# Reshaping a minibinder against a ferric uptake regulator

The surface this binder covers is a helix, a loop and the start of a second helix, close to the target's N-terminus. It offers arginine and lysine side chains, a tryptophan to pack against, and backbone groups available for hydrogen bonding. The target is a Fur family ferric uptake regulator from Halobacteroidaceae, and the binder is an 88-residue helical miniprotein.

Target sequence: MALKTEKDSKVRGIISDIRWQTDLHLTSQRKVILETLIENSDQHLSVDDIYSLIKEKNDFIGLATIYRNLDLLEELGVVVKRNFDDKSAKYEFIFGDKLKHHHLICESCGKVMEIENFLPDGLKEEVMETKEFQITDYSLQIYGYCKECRSNS

Starting binder: PSEEEKLKLIIKAANISLAIILEIVVFLFKQGYTSREVFYVADNMLETIFEEYDKQVSSPESIETLDDLYNDHIKEVKRLLAELEAAQ

Structure prediction before any mutation:
């Protein structure tokens, strides 16, 4: 009996968690797309990247199918779509990971860095006091210049 | 037998298997396992069974039918767990 790898067991567990917490209808093609996203969860992937990665697995899923599934997964909160530049949208697997919602974006070279961030303790109270608005969630896209691109200004 | 005839037999066997799995869900829940833990067990059993069923068919239509059945079975497990939670 062949022992499953620890990575395969982790991926299966994550998919089971998604199925537990959402009404995801899992098809064979959607499972392959999900596995690809989870296995590359530390990256921002274009549709073409996902297509190429699936092809490396000796599977074939058309671009249109990948687009439709990414729209569904975004609606379910499993991925987030980001447009870091004008070329193509990138997708990031975020199920169960709040830290992937926040980015530093270099305005010069387009480099994207993930940050650990939290709303400063006093900001929620100040927003409530001044706007009578209760913050429940947030996503930060912070623009500036990376180490290599910044100048003495 | 034709692929259509095989598929009909597989669907019948799958529904029998679901009845057994639902009994296991009730048993584990009553032993004090959380709904999440019981769901994981049931999901793993269903995935294993349907992986074997997929080997028995080849047409895209048959695979789609089995995908739909698998998802219907997952919904039944979740529905049963919700009912068991509400009855506590």
């Amino acid at each position: 009996m062949a022992l499953k790898t620890e990575k395969d067991s982790k991926v299966r567990g994550i998919i089971s968690d998604i199925r537990w917490q959402t009404d995801l209808h899992l098809t064979s093609q959607r499972k392959v797309i999900l596995e690809t996203l989870i296995e590359n969860s530390d990256q921002h992937l274009s549709v073409d990247d996902i297509y190429s990665l699936i092809k490396e697995k000796n599977d074939f899923i058309g671009l249109a199918t990948i687009y439709r599934n990414l729209d569904l997964l975004e609606e379910l909160g499993v991925v987030v779509k980001r447009n870091f530049d004008d070329k193509s949208a990138k997708y990031e697997f975020i199920f169960g990971d709040k830290l992937k919602h926040h980015h530093l974006i270099c305005e010069s070279c387009g480099k994207v860095m993930e940050i650990e961030n939290f709303l400063p303790d006093g900001l929620k109270e100040e927003v409530m006091e001044t706007k009578e608005f209760q913050i429940t969630d947030y996503s930060l896209q912070i623009y500036g210049y990376c180490k290599e691109c910044r100048s003495n200004s | 037998p034709s692929e259509e005839e095989k598929l009909k037999l597989i669907i019948k066997a799958a529904n029998i298997s679901l009845a057994i799995i639902l009994e296991i869900v009730v048993f584990l829940f009553k032993q004090g396992y959380t709904s999440r833990e019981v769901f994981y067990v049931a999901d793993n059993m269903l995935e294993t069974i349907f992986e074997e069923y997929d080997k028995q068919v080849s047409s895209p239509e048959s695979i789609e039918t089995l995908d739909d059945l698998y998802n219907d079975h997952i919904k039944e497990v979740k529905r049963l767990l919700a009912e068991l939670e509400a009855a506590q």

Binder helix 2 runs along target R12, S16, R19 and W20, while helix 3 reaches from W20 across the loop around target H25. Every structure and binding outcome here is computed, not measured. Each round alters the best design so far, called the reference.

## Round 1: N71Y

Binder N71, on helix 3, hydrogen-bonds to target R19, H25 and the L26 backbone. Changing it to tyrosine tightens the predicted grip, and N71Y joins the reference.

Y71 lies against target D23, L24 and H25 and hydrogen-bonds to D23. Elsewhere, binder E47 gains a salt bridge to R19, while N44 loses its bond to R12. A broad ring with a polar tip probably covers this loop better than a small amide.

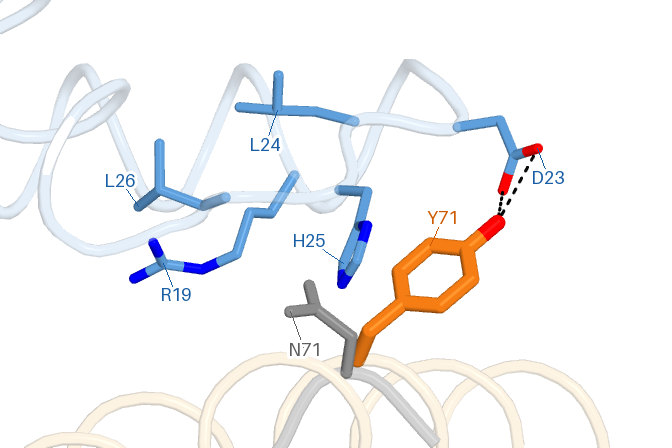
N71Y beside target R19, D23, L24, H25 and L26, with the old side chain gray, the new one orange and target residues blue. Dashes in these pictures mark polar contacts in a single prediction; the discussion ignores those that don't recur across predictions.

## Round 2: Y71I

Isoleucine replaces the tyrosine resting on target D23, L24 and H25. In predicted binding, the advantage goes to the reference by a wide margin.

The variant cannot be placed reliably on the target. Isoleucine has neither tyrosine's reach nor its hydroxyl, which suggests that hydrophobicity alone is not enough here.

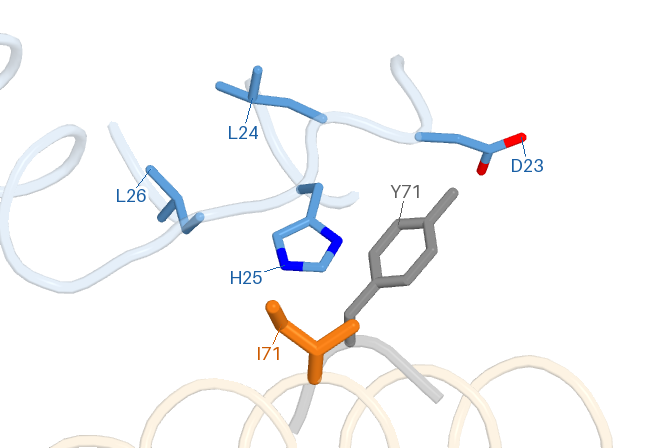
Y71I beside target D23, L24, H25 and L26.

## Round 3: E47D

Binder E47, on helix 2, forms salt bridges with target R12, R19 and K31. Shortening it to aspartate leaves a binder predicted to be about equally good, and the reference keeps E47.

D47 holds R12 and K31 but loses R19. Binder D54 and D67 gain hydrogen bonds to target S28, and D43 settles against S16, which may offset the loss.

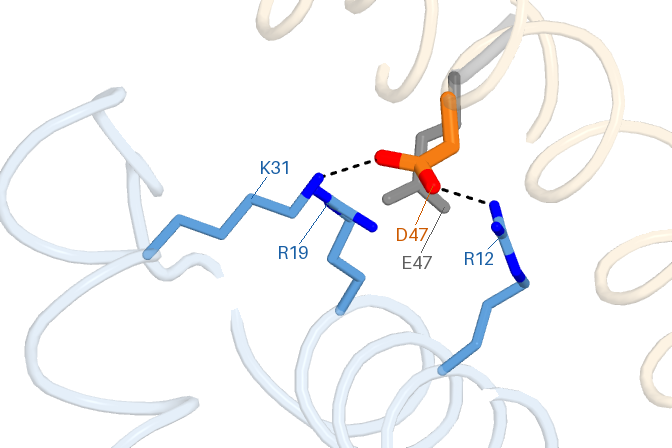
E47D among target R12, R19 and K31.

## Round 4: F39H

Binder F39, on helix 2, sits against target R19 and W20. Following F39H, the binder is predicted to bind far more weakly, so F39 stays.

No dependable binding arrangement emerges. Histidine is smaller and more polar, and likely a poor cover for the tryptophan ring and the arginine's hydrocarbon stem.

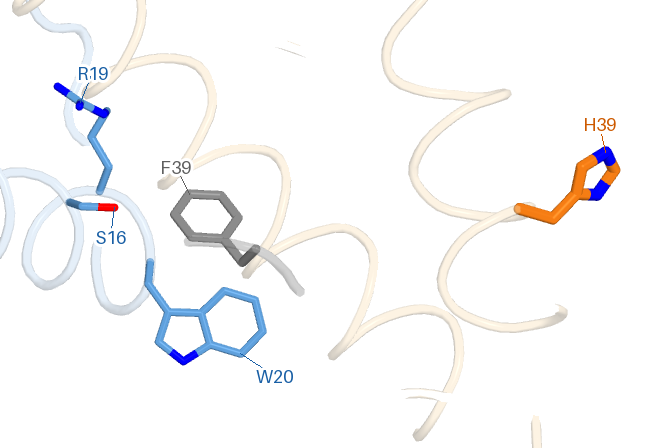
F39H, overlaid on the earlier design's pose, with target S16, R19 and W20.

## Round 5: D43N, D68G and L81Q

Binder D43 bonds to target S16 and pairs with R19, D68 hydrogen-bonds to H25, and L81 touches W20. Changing them to asparagine, glycine and glutamine greatly loosens the modelled grip, and the reference stands.

The binder's placement becomes uncertain. Lost charge, a helix-weakening glycine or poorer packing on W20 could each be responsible.

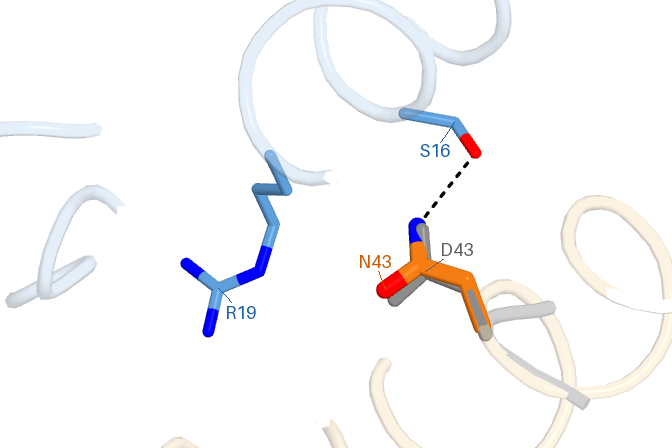
D43N beside target S16 and R19.

## Round 6: N44S, T48D and Y70Q

Binder N44 and T48 only graze target R12, while Y70 hydrogen-bonds to R19. Setting N44S, T48D and Y70Q against the reference gives the predicted advantage to the variant, and all three carry forward.

S44 now hydrogen-bonds to R12 and D48 forms a salt bridge with it, while Q70 hardly reaches R19. Binder D43 also packs against S16 and R19, and D67 adds a bond to S28. A better polar surround for R12 is a plausible cause, though no change is tested alone.

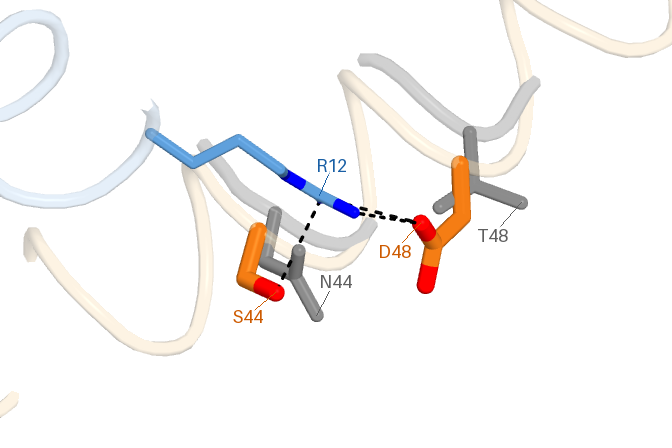
N44S and T48D beside target R12.

## Round 7: P1M

P1, at the binder's N-terminus, makes no lasting contact with the target. P1M leaves the design about as good a binder in the predictions and is not adopted.

M1 also stays off the target, which probably explains the tie.

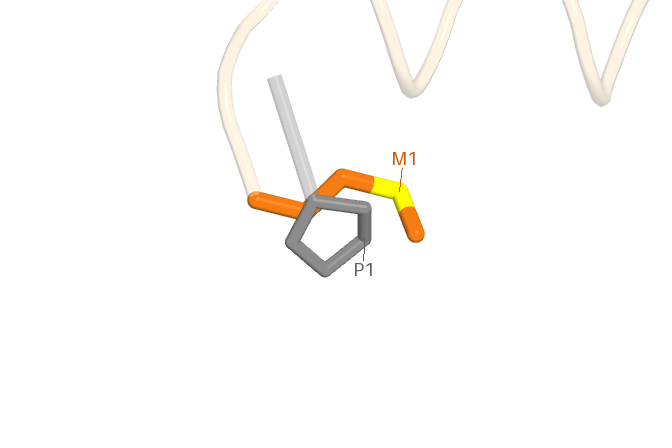
P1M, with no target residue close enough to draw.

## Round 8: E4A, S17N and S35A

Binder E4 and S17, on helix 1, lie outside the interface, while S35 touches target W20. Following E4A, S17N and S35A, computed binding is much weaker, and the set is dropped.

The complex has no trustworthy geometry. S35A alters a direct contact, but either helix 1 change might instead disturb the binder's own fold.

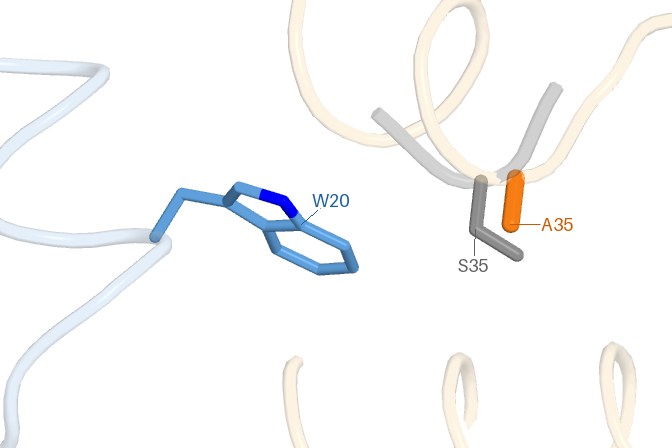
S35A, overlaid on the earlier design's pose, with target W20.

## Round 9: I11E, K30R and M45F

Binder I11 and K30 on helix 1 and M45 on helix 2 have no steady target partners. Altering them to glutamate, arginine and phenylalanine keeps the predicted grip about as it was, and the reference is unchanged.

The new side chains do not engage the target either, and the binder appears to accommodate them.

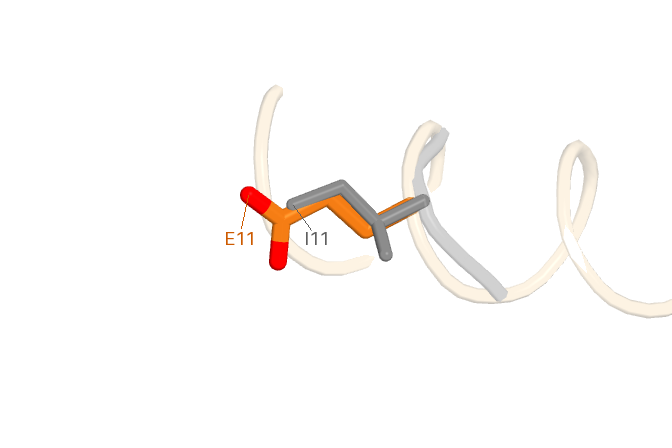
I11E, with no target residue near enough to show.

## Round 10: E4A, I11E and H73Q

Binder E4, I11 and H73, the last on helix 3, all lack stable target contacts. Between E4A, I11E and H73Q together and the reference, predicted binding heavily favors the reference.

The variant finds no convincing position, and the contacts do not explain why. I11E is tolerated in round 9, whereas E4A also appears in round 8's loss. That casts suspicion on E4A without clearing H73Q.

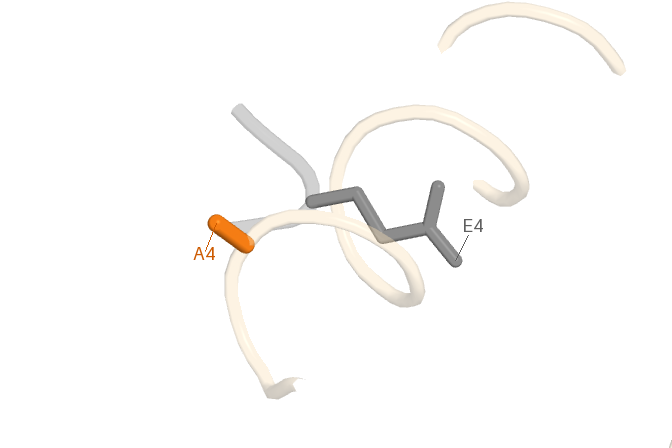
E4A, with no target residue within drawing range.

## Round 11: D67E, Y71Q and K78Y

On binder helix 3, D67 meets target T27 and S28, and Y71 covers D23 to H25. K78 touches W20 and hydrogen-bonds to the backbone of R19, W20 and T22. D67E, Y71Q and K78Y leave a far weaker predicted binder and are discarded.

E67 preserves its predecessor's contacts. Q71 bonds to D23 but packs only against H25, and Y78 touches W20 without the backbone bonds. Binder S44 also loses a bond to R12. Thinner loop coverage and the loss of lysine's amine, well suited to carbonyls at a helix end, are likely contributors.

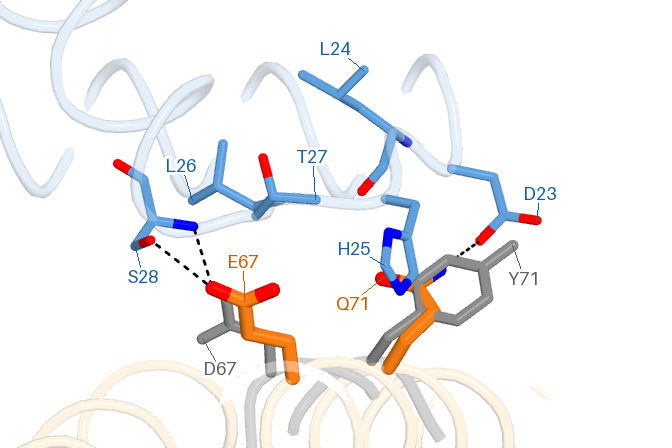
Y71Q and D67E along target D23 through S28.

## Round 12: K30R

Binder K30 makes no sustained contact with the target. Following K30R alone, the binder is expected to bind about as strongly as before, and K30 stays.

R30 finds no target partner either, consistent with round 9.

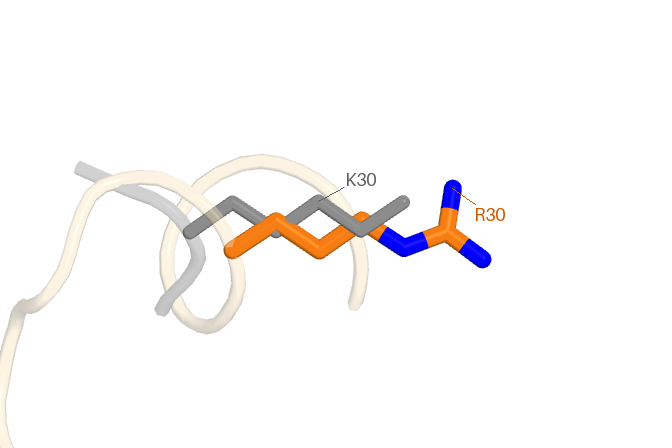
K30R, with no target residue close enough to appear.

## Round 13: D43G, D68V and Y71H

Binder D43 holds target S16 and R19, D68 bonds to H25, and Y71 lies along the loop. Swapping in glycine, valine and histidine sharply loosens the computed grip, so the reference remains.

No reliable complex forms in the prediction. Removing both carboxylates and shrinking the ring probably weakens both contacting helices, though the effects cannot be separated.

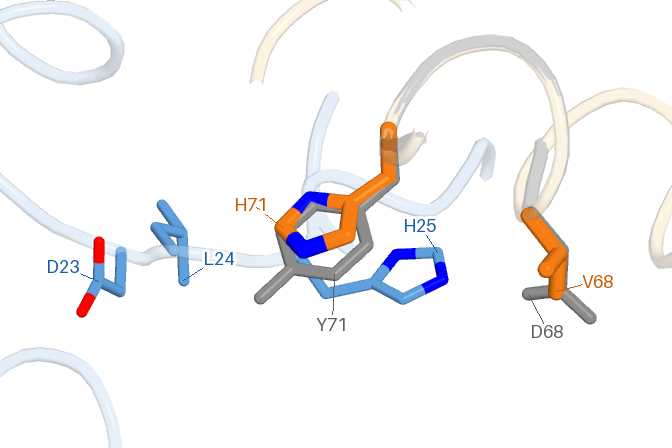
Y71H and D68V, overlaid on the earlier design's pose, with target D23, L24 and H25.

## Round 14: R36L, Q70Y and K78I

Binder R36 pairs with target D17, Q70 brushes R19, and K78 bonds to the backbone around W20. R36 and K78 also lean on W20 itself. With R36L, Q70Y and K78I compared against the reference, the reference has a large predicted advantage.

The binding position is unresolved. Earlier references carry Y70, so the likelier cause is trading charged side chains for hydrocarbons that cannot make their polar contacts.

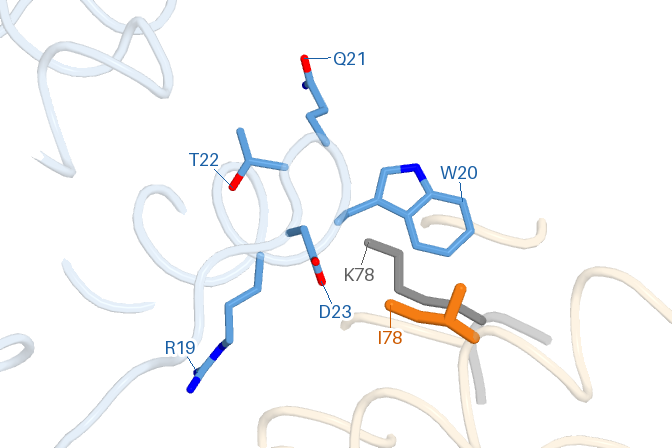
K78I beside target R19 through D23.

## Round 15: Y40I, D43E and D68F

Binder Y40 rests on target S16, D43 engages S16 and R19, and D68 bonds to H25. Y40I, D43E and D68F leave a much weaker binder in the model, and none is kept.

There is no secure placement to inspect. Glutamate may be too long at position 43, but losing the Y40 ring or the D68 hydrogen bond could matter as much.

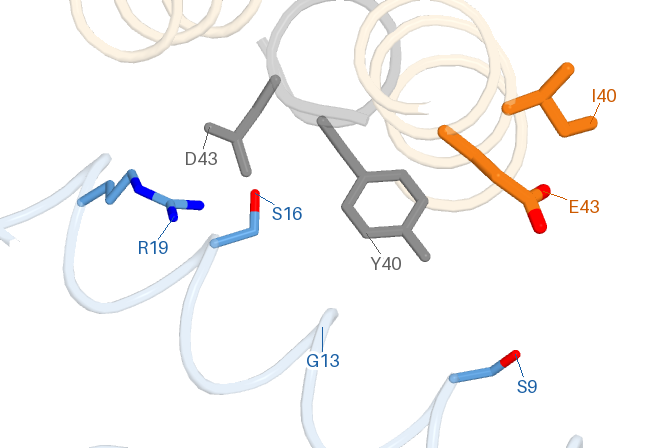
D43E and Y40I, overlaid on the earlier design's pose, with target S9, G13, S16 and R19.

## Round 16: F39L, D68Y and Y71M

Binder F39 covers target R19 and W20, while D68 and Y71 hold the loop around H25. Following F39L, D68Y and Y71M, the binder is predicted to bind far more weakly, and the reference holds.

Its position on the target is again unclear. The loss fits the preferences at positions 39 and 71 in rounds 4 and 2, though D68Y may contribute.

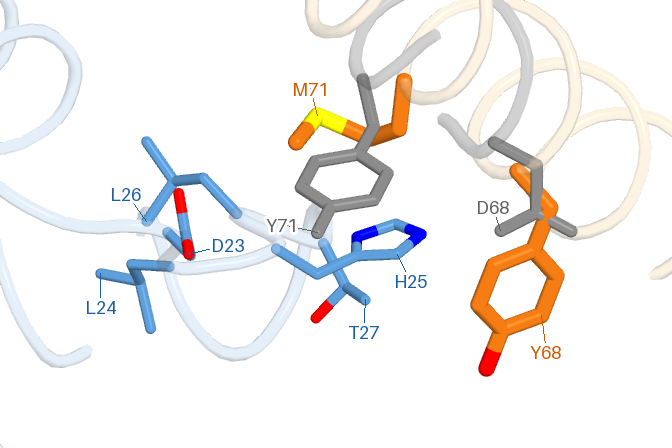
Y71M and D68Y, overlaid on the earlier design's pose, with target D23 through T27.

## Round 17: A13S, F50H and D54K

Binder A13 on helix 1 and F50 and D54 on helix 2 have no persistent target contacts. Changing them to serine, histidine and lysine tightens the predicted grip, and the variant becomes the reference.

K54 only skims target S28, and S13 and H50 make no steady contact. Binder D48 gains a salt bridge to target K4, while D43 loses its packing against R19 but keeps their salt bridge. The benefit may be indirect, and no single change can be credited.

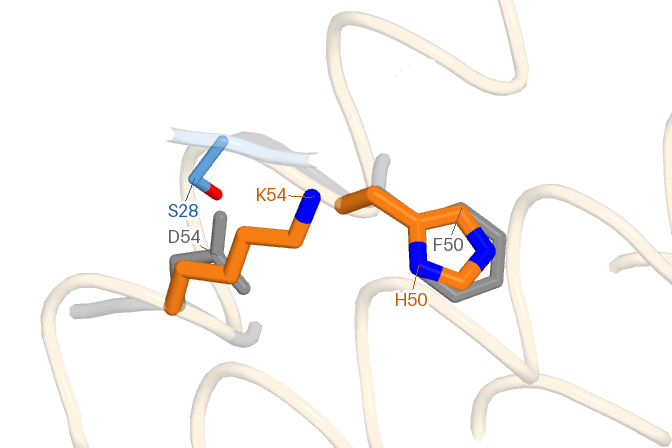
D54K and F50H with target S28.

## The resulting design

The best design comes from round 17 and carries A13S, N44S, T48D, F50H, D54K, Y70Q and N71Y. It is predicted to bind far better than the start, with a confidently modelled interface.

Final sequence: PSEEEKLKLIIKSANISLAIILEIVVFLFKQGYTSREVFYVADSMLEDIHEEYKKQVSSPESIETLDDLQYDHIKEVKRLLAELEAAQ

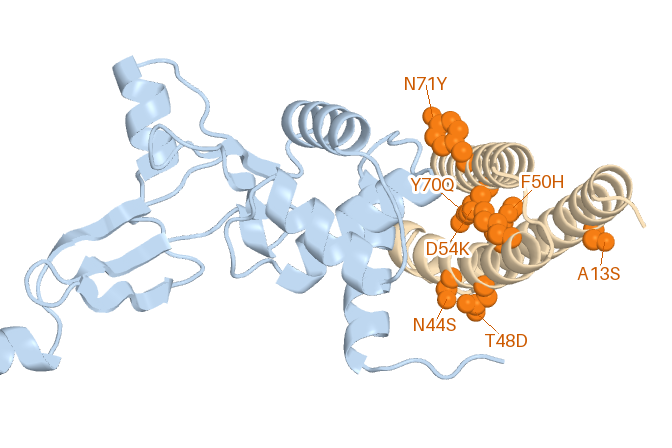
The final complex, with the target pale blue, the binder pale orange and side chains that differ from the start as orange spheres.

## What this target wants from a binder

The clearest predicted preferences are for aromatic rings: tyrosine at binder position 71 over target D23 to H25, and phenylalanine at 39 against R19 and W20. Binder S35, R36, K78 and L81 complete the surround of W20, with R36 pairing with target D17 and K78 bonding to the backbone.

The predictions also favor acidic and small polar side chains facing the target's basic patch. Binder D43, S44, E47, D48 and E51 together engage target K4, R12, R19 and K31, and either acid serves at 47. Along the loop, binder D67 and D68 supply hydrogen bonds to target S28 and H25.

The predictions argue against isoleucine at 71 and histidine at 39. Replacing binder D43, D68 or K78 also looks risky, although that evidence comes only from combined changes. Positions away from the interface, such as 1 and 30, can be forgiving, but E4 and H73 deserve caution despite making no steady contact with the target.